Design review of a nanobody against ribosomal protein bL27

The starting design is a 126-residue nanobody (VHH) that rests its CDR2 and CDR3 loops on bacterial large ribosomal subunit protein bL27. All structures and outcomes here are computed predictions, untested by experiment.

Target sequence: MATKKGGGTSGNGRKSNPKYLGNKKSDGERVKPGNIIVRQKGSKILSGEGTGMGKDFTIYAVEEGFVSFKSNVYNGKKSVLIKKRDL

Starting design: EVQLVESGGGLVQPGGSLRLSCAASGRTDSIDIMAWFRQAPGQEREFVAGIRLEVGFILYADSVRGRFTNSRDNSKNTLYLQMNSLRAEDTAVYYCAAADSPDDAGLYDEEDYDYWGQGTLVTVSS

Numbering is sequential along each chain rather than by an antibody scheme. In CDR2, binder Val55, Phe57 and Leu59 cover a patch formed by target Pro33, Gly34, Gly54, Thr58, Tyr60 and Val62. Binder Arg52 hydrogen-bonds to the backbone of target Gly34, while binder Glu54 forms salt bridges with target Lys19 and Arg39. CDR3 follows the target loop from Lys32 to Ile36, pairing binder Asp103 with target Lys24 and Arg39, and binder Asp109 with target Lys32. Each round makes one change to the binder and is compared with the best design so far.

1. p.Leu107Val shortens a CDR3 side chain that lies against target Gly34. The change is predicted to be harmless but brings no gain, so the starting design stays. Valine only grazes target Pro33 and Gly34, suggesting that leucine's closer fit contributes little.

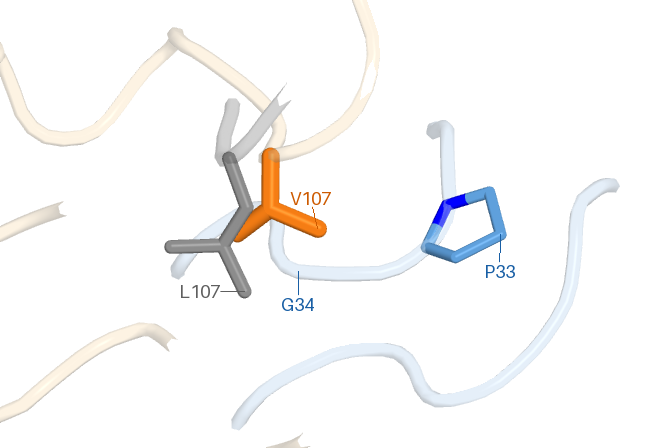
p.Leu107Val beside target Pro33 and Gly34, with the old side chain gray, the new one orange and target residues blue. Here and below, any dashes link polar atoms that lie close in one sampled model; the text goes by what most predictions agree on, which may be fewer bonds.

2. p.Gly106Ser adds a small polar side chain in CDR3, where glycine brushes target Pro33 and Asn35. Computed binding stays about level, and the change is not kept. Serine meets target Lys32, but packing against target Arg14, Gly34 and Arg39 is lost elsewhere, perhaps cancelling any benefit.

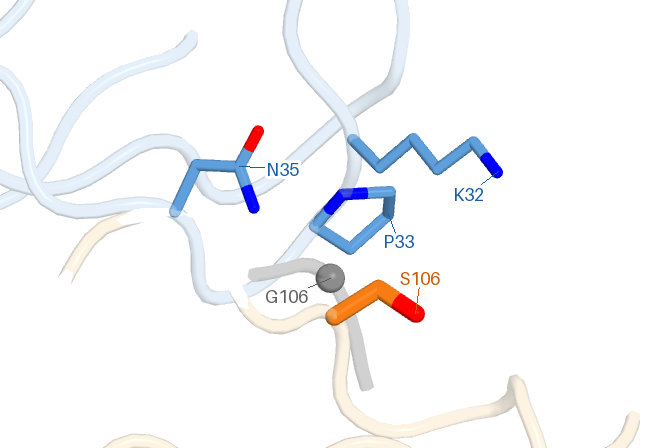
p.Gly106Ser with target Lys32, Pro33 and Asn35.

3. p.Val55Ala trims the CDR2 residue nestled against target Gly54, Thr58 and Tyr60. This is predicted to impair binding, and valine stays. The variant cannot be placed reliably on the target, but alanine is plausibly too small to cover this patch.

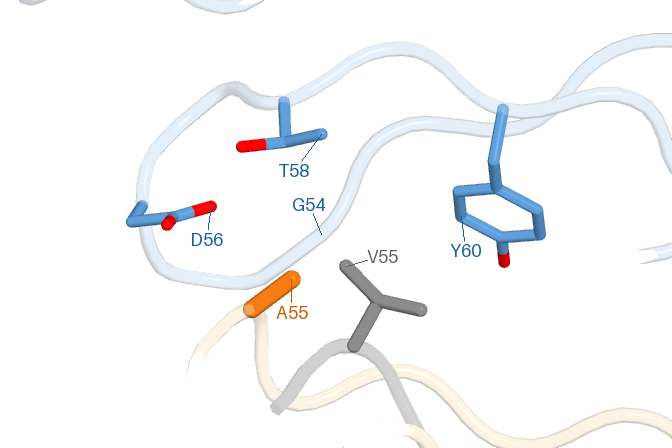
p.Val55Ala with target Gly54, Asp56, Thr58 and Tyr60.

4. p.Gly106Phe puts an aromatic ring where glycine lightly touches target Pro33 and Asn35. The predicted effect is strongly negative, and the change is dropped. No dependable binding arrangement emerges. Since serine is tolerated here, the likely problem is bulk.

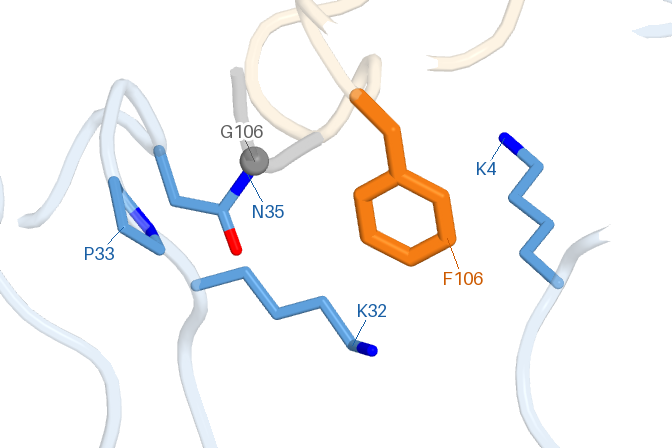
p.Gly106Phe with target Lys4, Lys32, Pro33 and Asn35.

5. p.Tyr108Asn replaces a CDR3 ring resting on target Lys32 and Pro33 with a small amide. Computed binding goes up, making this the best design so far. Asparagine keeps the Pro33 contact as the binder shifts. Binder Leu107 gains a backbone hydrogen bond with target Pro33, and binder Asp112 a salt bridge with target Lys32, while binder Pro102 and Asp103 lose some packing. Removing the ring may let CDR3 settle into these polar pairings.

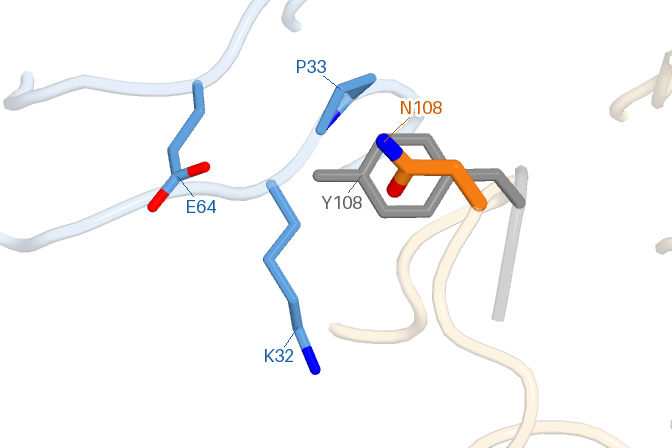
p.Tyr108Asn with target Lys32, Pro33 and Glu64.

6. p.Phe57Leu exchanges the CDR2 ring that covers target Gly34, Tyr60 and Val62 for a smaller hydrophobic group. It is predicted to be harmful and is set aside. The binder moves, and leucine reaches Tyr60 and Val62 but not Gly34. The broad, flat ring probably fills this surface better.

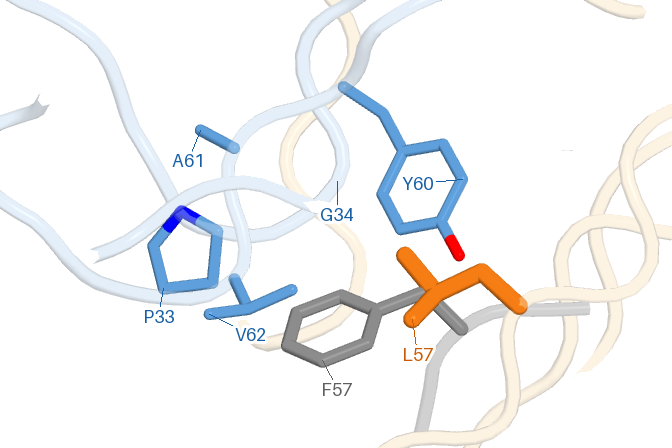
p.Phe57Leu with target Gly34, Tyr60 and Val62.

7. p.Asp103Gly removes a CDR3 side chain at a residue that forms a salt bridge with target Arg39, leans on target Ile36 and hydrogen-bonds to its backbone. Computed binding goes down, so aspartate stays. In the shifted complex, glycine retains only the backbone bond. The lost charge pair and packing likely explain the decline, possibly along with greater loop flexibility.

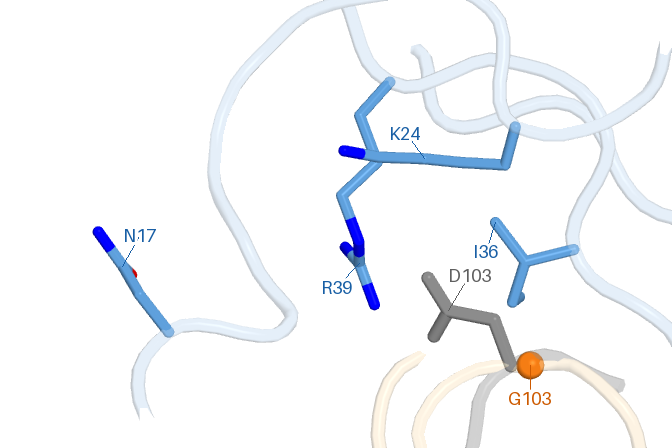
p.Asp103Gly with target Lys24, Ile36 and Arg39.

8. p.Phe57Arg places a positive charge where the ring contacts target Gly34, Tyr60 and Val62. The change is predicted to impair binding severely and is discarded. The resulting placement is too uncertain to assign contacts. Arginine presumably suits this largely nonpolar patch even less than leucine, which at least remains hydrophobic.

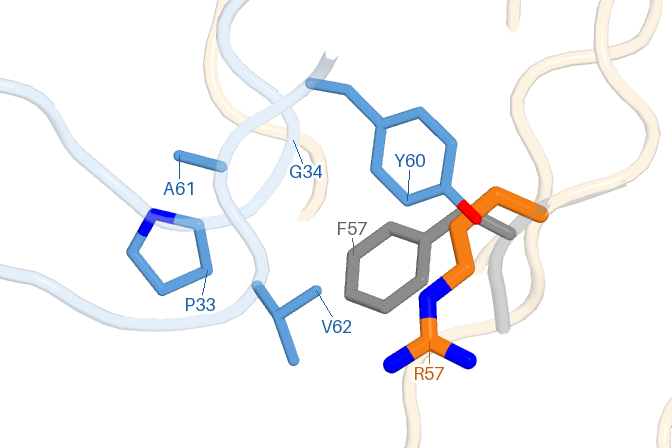
p.Phe57Arg with target Gly34, Tyr60 and Val62.

9. p.Ser101Asn enlarges a CDR3 residue with no consistent target contact. The predicted effect is neutral, and serine remains. Asparagine just skims target Ser16 and Asn17, apparently too lightly to matter.

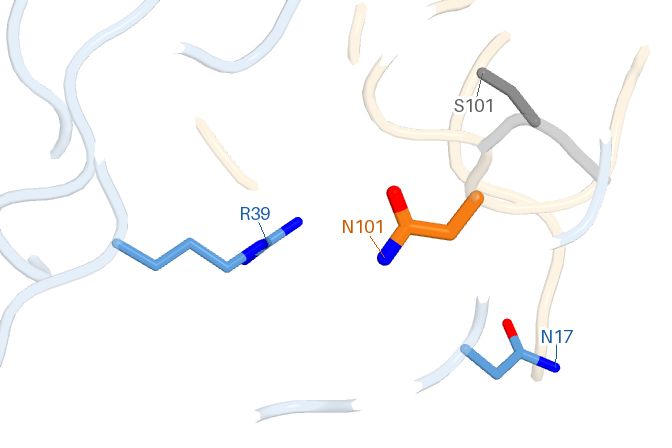
p.Ser101Asn with target Asn17 and Arg39.

10. p.Asp103Val substitutes a branched hydrophobic residue for the aspartate that engages target Ile36 and Arg39. Computed binding goes down sharply, and the change is rejected. As the binder shifts, valine contacts target Pro18, Lys24 and Ile36, and its backbone hydrogen-bonds to target Asn35 and Ile36. However, the Arg39 salt bridge is gone, and binder Asn108 leaves target Pro33. Together with the glycine result, this suggests that extra packing cannot replace the negative charge.

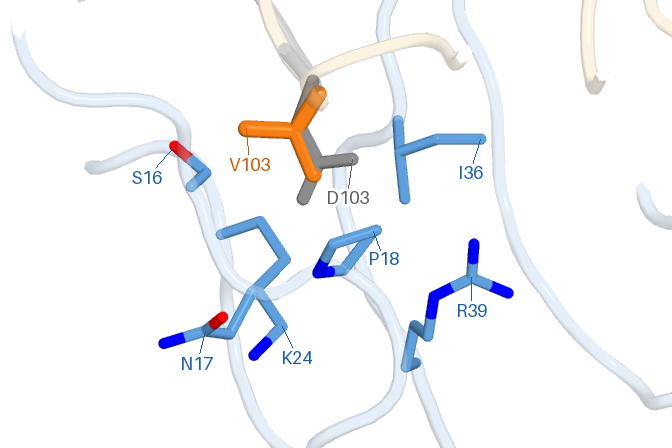
p.Asp103Val with target Pro18, Lys24, Ile36 and Arg39.

11. p.Tyr115Lys introduces a positive charge at the end of CDR3, where tyrosine has no lasting contact with the target. It is predicted to be harmless, without earning a place in the design. Lysine finds no stable partner either, consistent with a position outside the interface.

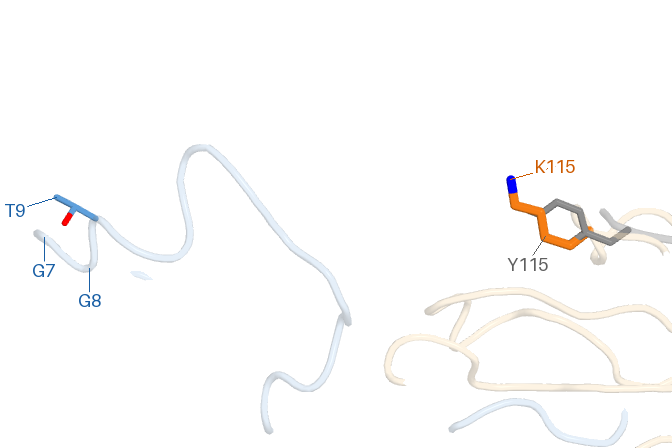
p.Tyr115Lys with target Gly7, Gly8 and Thr9.

12. p.Pro102Asp swaps a rigid CDR3 residue, in faint contact with target Asn17, for an acidic one. The change is predicted to improve binding and joins p.Tyr108Asn in the best design so far. Aspartate itself holds no steady contact, but the binder repositions and its Asp104 gains a salt bridge with target Lys25. The benefit may be indirect, arising from a freer backbone or more negative charge near a basic surface.

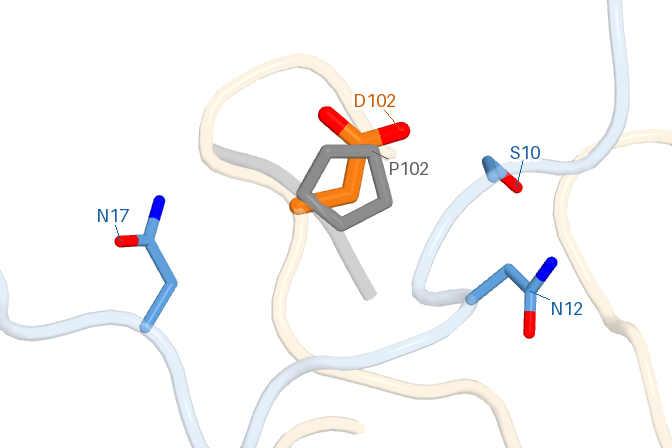
p.Pro102Asp with target Ser10, Asn12 and Asn17.

13. p.Asp112Gln turns the CDR3 acid paired with target Lys32 into a longer, neutral amide. This is predicted to be very harmful, so aspartate is retained. Glutamine makes no persistent target contact. The missing salt bridge is one likely cause, though aspartate may also help shape the loop.

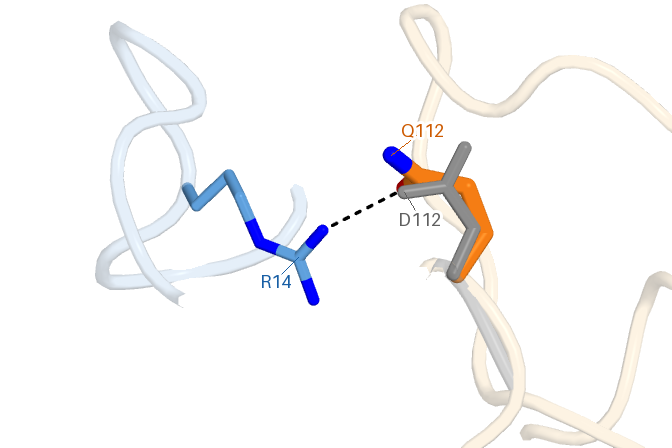
p.Asp112Gln with target Arg14, the earlier binder superimposed on the new pose.

14. p.Gly106Ser returns in the updated CDR3, where glycine grazes target Lys32, Pro33 and Asn35. Computed binding hardly moves, and glycine stays. Serine rests against Lys32, and in the shifted complex binder Asp103 gains a salt bridge with target Lys24 and packing on target Arg39. Against that, binder Arg52 approaches the like-charged Arg39, binder Leu107 leaves target Gly34, and binder Asp112 loses its salt bridge. These effects may balance, which would mean that the loss of that bridge can be offset.

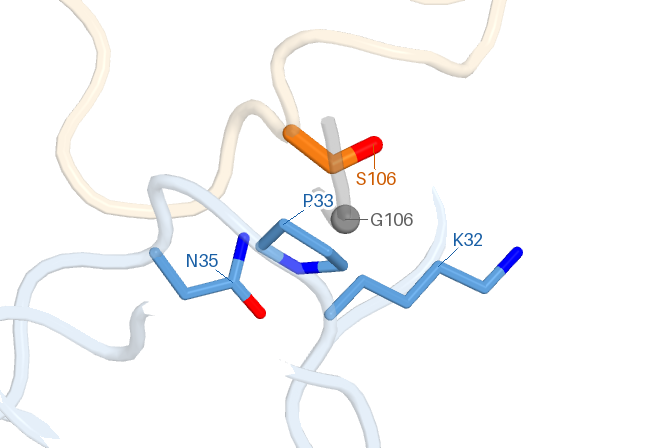
p.Gly106Ser with target Lys32, Pro33 and Asn35.

15. p.Ser101Asn is repeated with the serine now hydrogen-bonded to target Lys19. The predicted effect is negligible, and the change is not adopted. Asparagine has no regular partner, but neighboring binder Asp102 gains packing and a salt bridge with target Lys15, possibly making up for the lost bond.

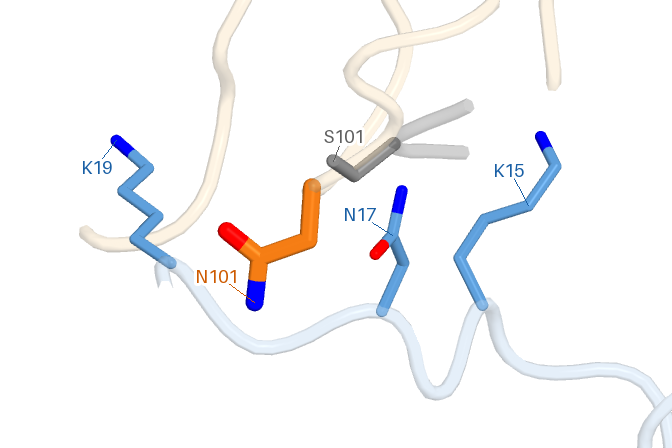
p.Ser101Asn with target Lys15, Asn17 and Lys19.

16. p.Leu107Val now alters a residue that both touches target Gly34 and shares a backbone hydrogen bond with target Pro33. Computed binding is essentially unchanged, so leucine remains. The binder shifts, and valine gives up the Gly34 contact while preserving the hydrogen bond. The backbone seems to matter more here than the choice between these side chains.

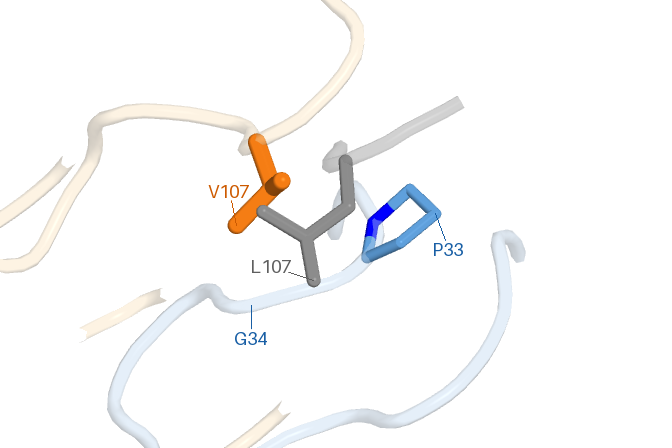
p.Leu107Val with target Pro33 and Gly34.

17. p.Ser30Thr adds a methyl group to a CDR1 residue with no sustained target contact. It is predicted to be neither helpful nor harmful and is left out. Threonine is equally unengaged, which probably explains the result.

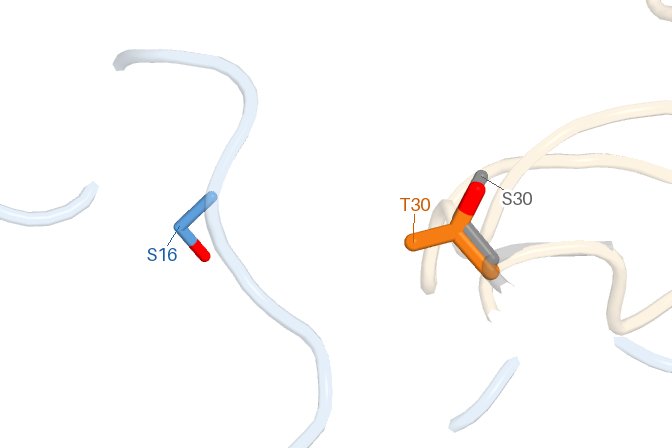
p.Ser30Thr with target Ser16.

18. p.Asp29Trp puts a large aromatic group in place of a CDR1 acid that has no steady partner on the target. Predicted binding is about the same, and the change is not carried forward. Although the binder shifts, tryptophan gains no lasting contact, suggesting that bulk alone does not bring CDR1 into the interface.

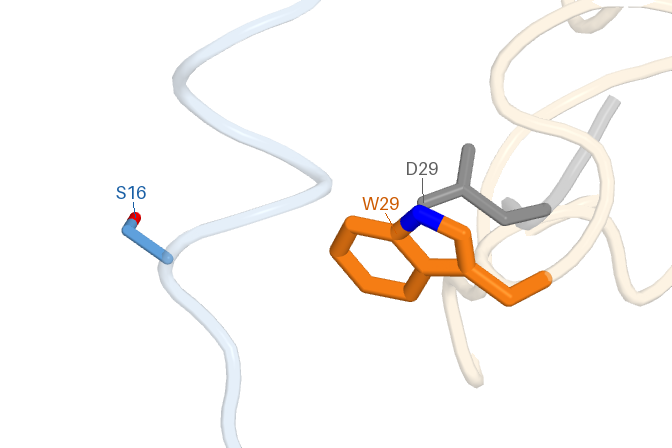
p.Asp29Trp with target Ser16.

The best design overall is p.Tyr108Asn + p.Pro102Asp. Its predicted binding is far better than that of the starting design, and its interface is modelled with moderate confidence.

Final design: EVQLVESGGGLVQPGGSLRLSCAASGRTDSIDIMAWFRQAPGQEREFVAGIRLEVGFILYADSVRGRFTNSRDNSKNTLYLQMNSLRAEDTAVYYCAAADSDDDAGLNDEEDYDYWGQGTLVTVSS

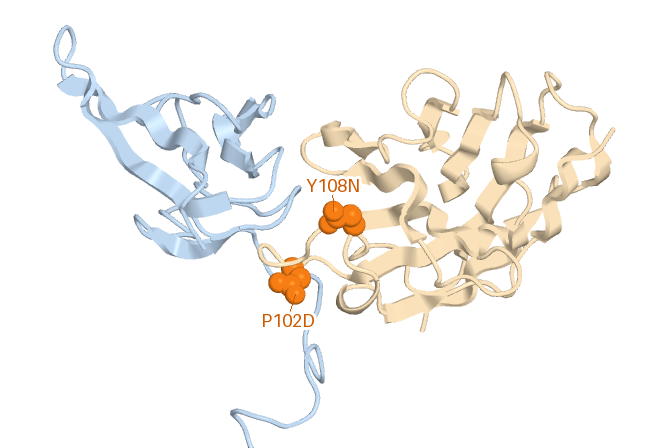
The final complex, with the target pale blue, the binder pale orange and the side chains of p.Tyr108Asn + p.Pro102Asp as orange spheres.

Against this target, the predictions favor a hydrophobic CDR2 face beside an acidic CDR3. In the binder, Val55 and the Phe57 ring suit the patch around target Tyr60, flanked by Leu59 on target Pro33. Binder Asp103 and Asp112, facing target Arg39 and Lys32 respectively, are the acids with the clearest support. Binder Glu54, Asp104 and Asp109 also form salt bridges, though no round tests them. The backbone of binder residues 103 to 105 and 107 hydrogen-bonds to target Pro33, Asn35 and Ile36. Within CDR3, asparagine is favored over tyrosine at 108, and aspartate over proline at 102.

The predictions argue against shrinking binder residue 55, replacing the ring at 57 (especially with a positive charge), neutralizing 103 or 112, and putting anything bulky at 106. The changes tried at binder positions 29, 30, 101, 107 and 115 make little difference to computed binding.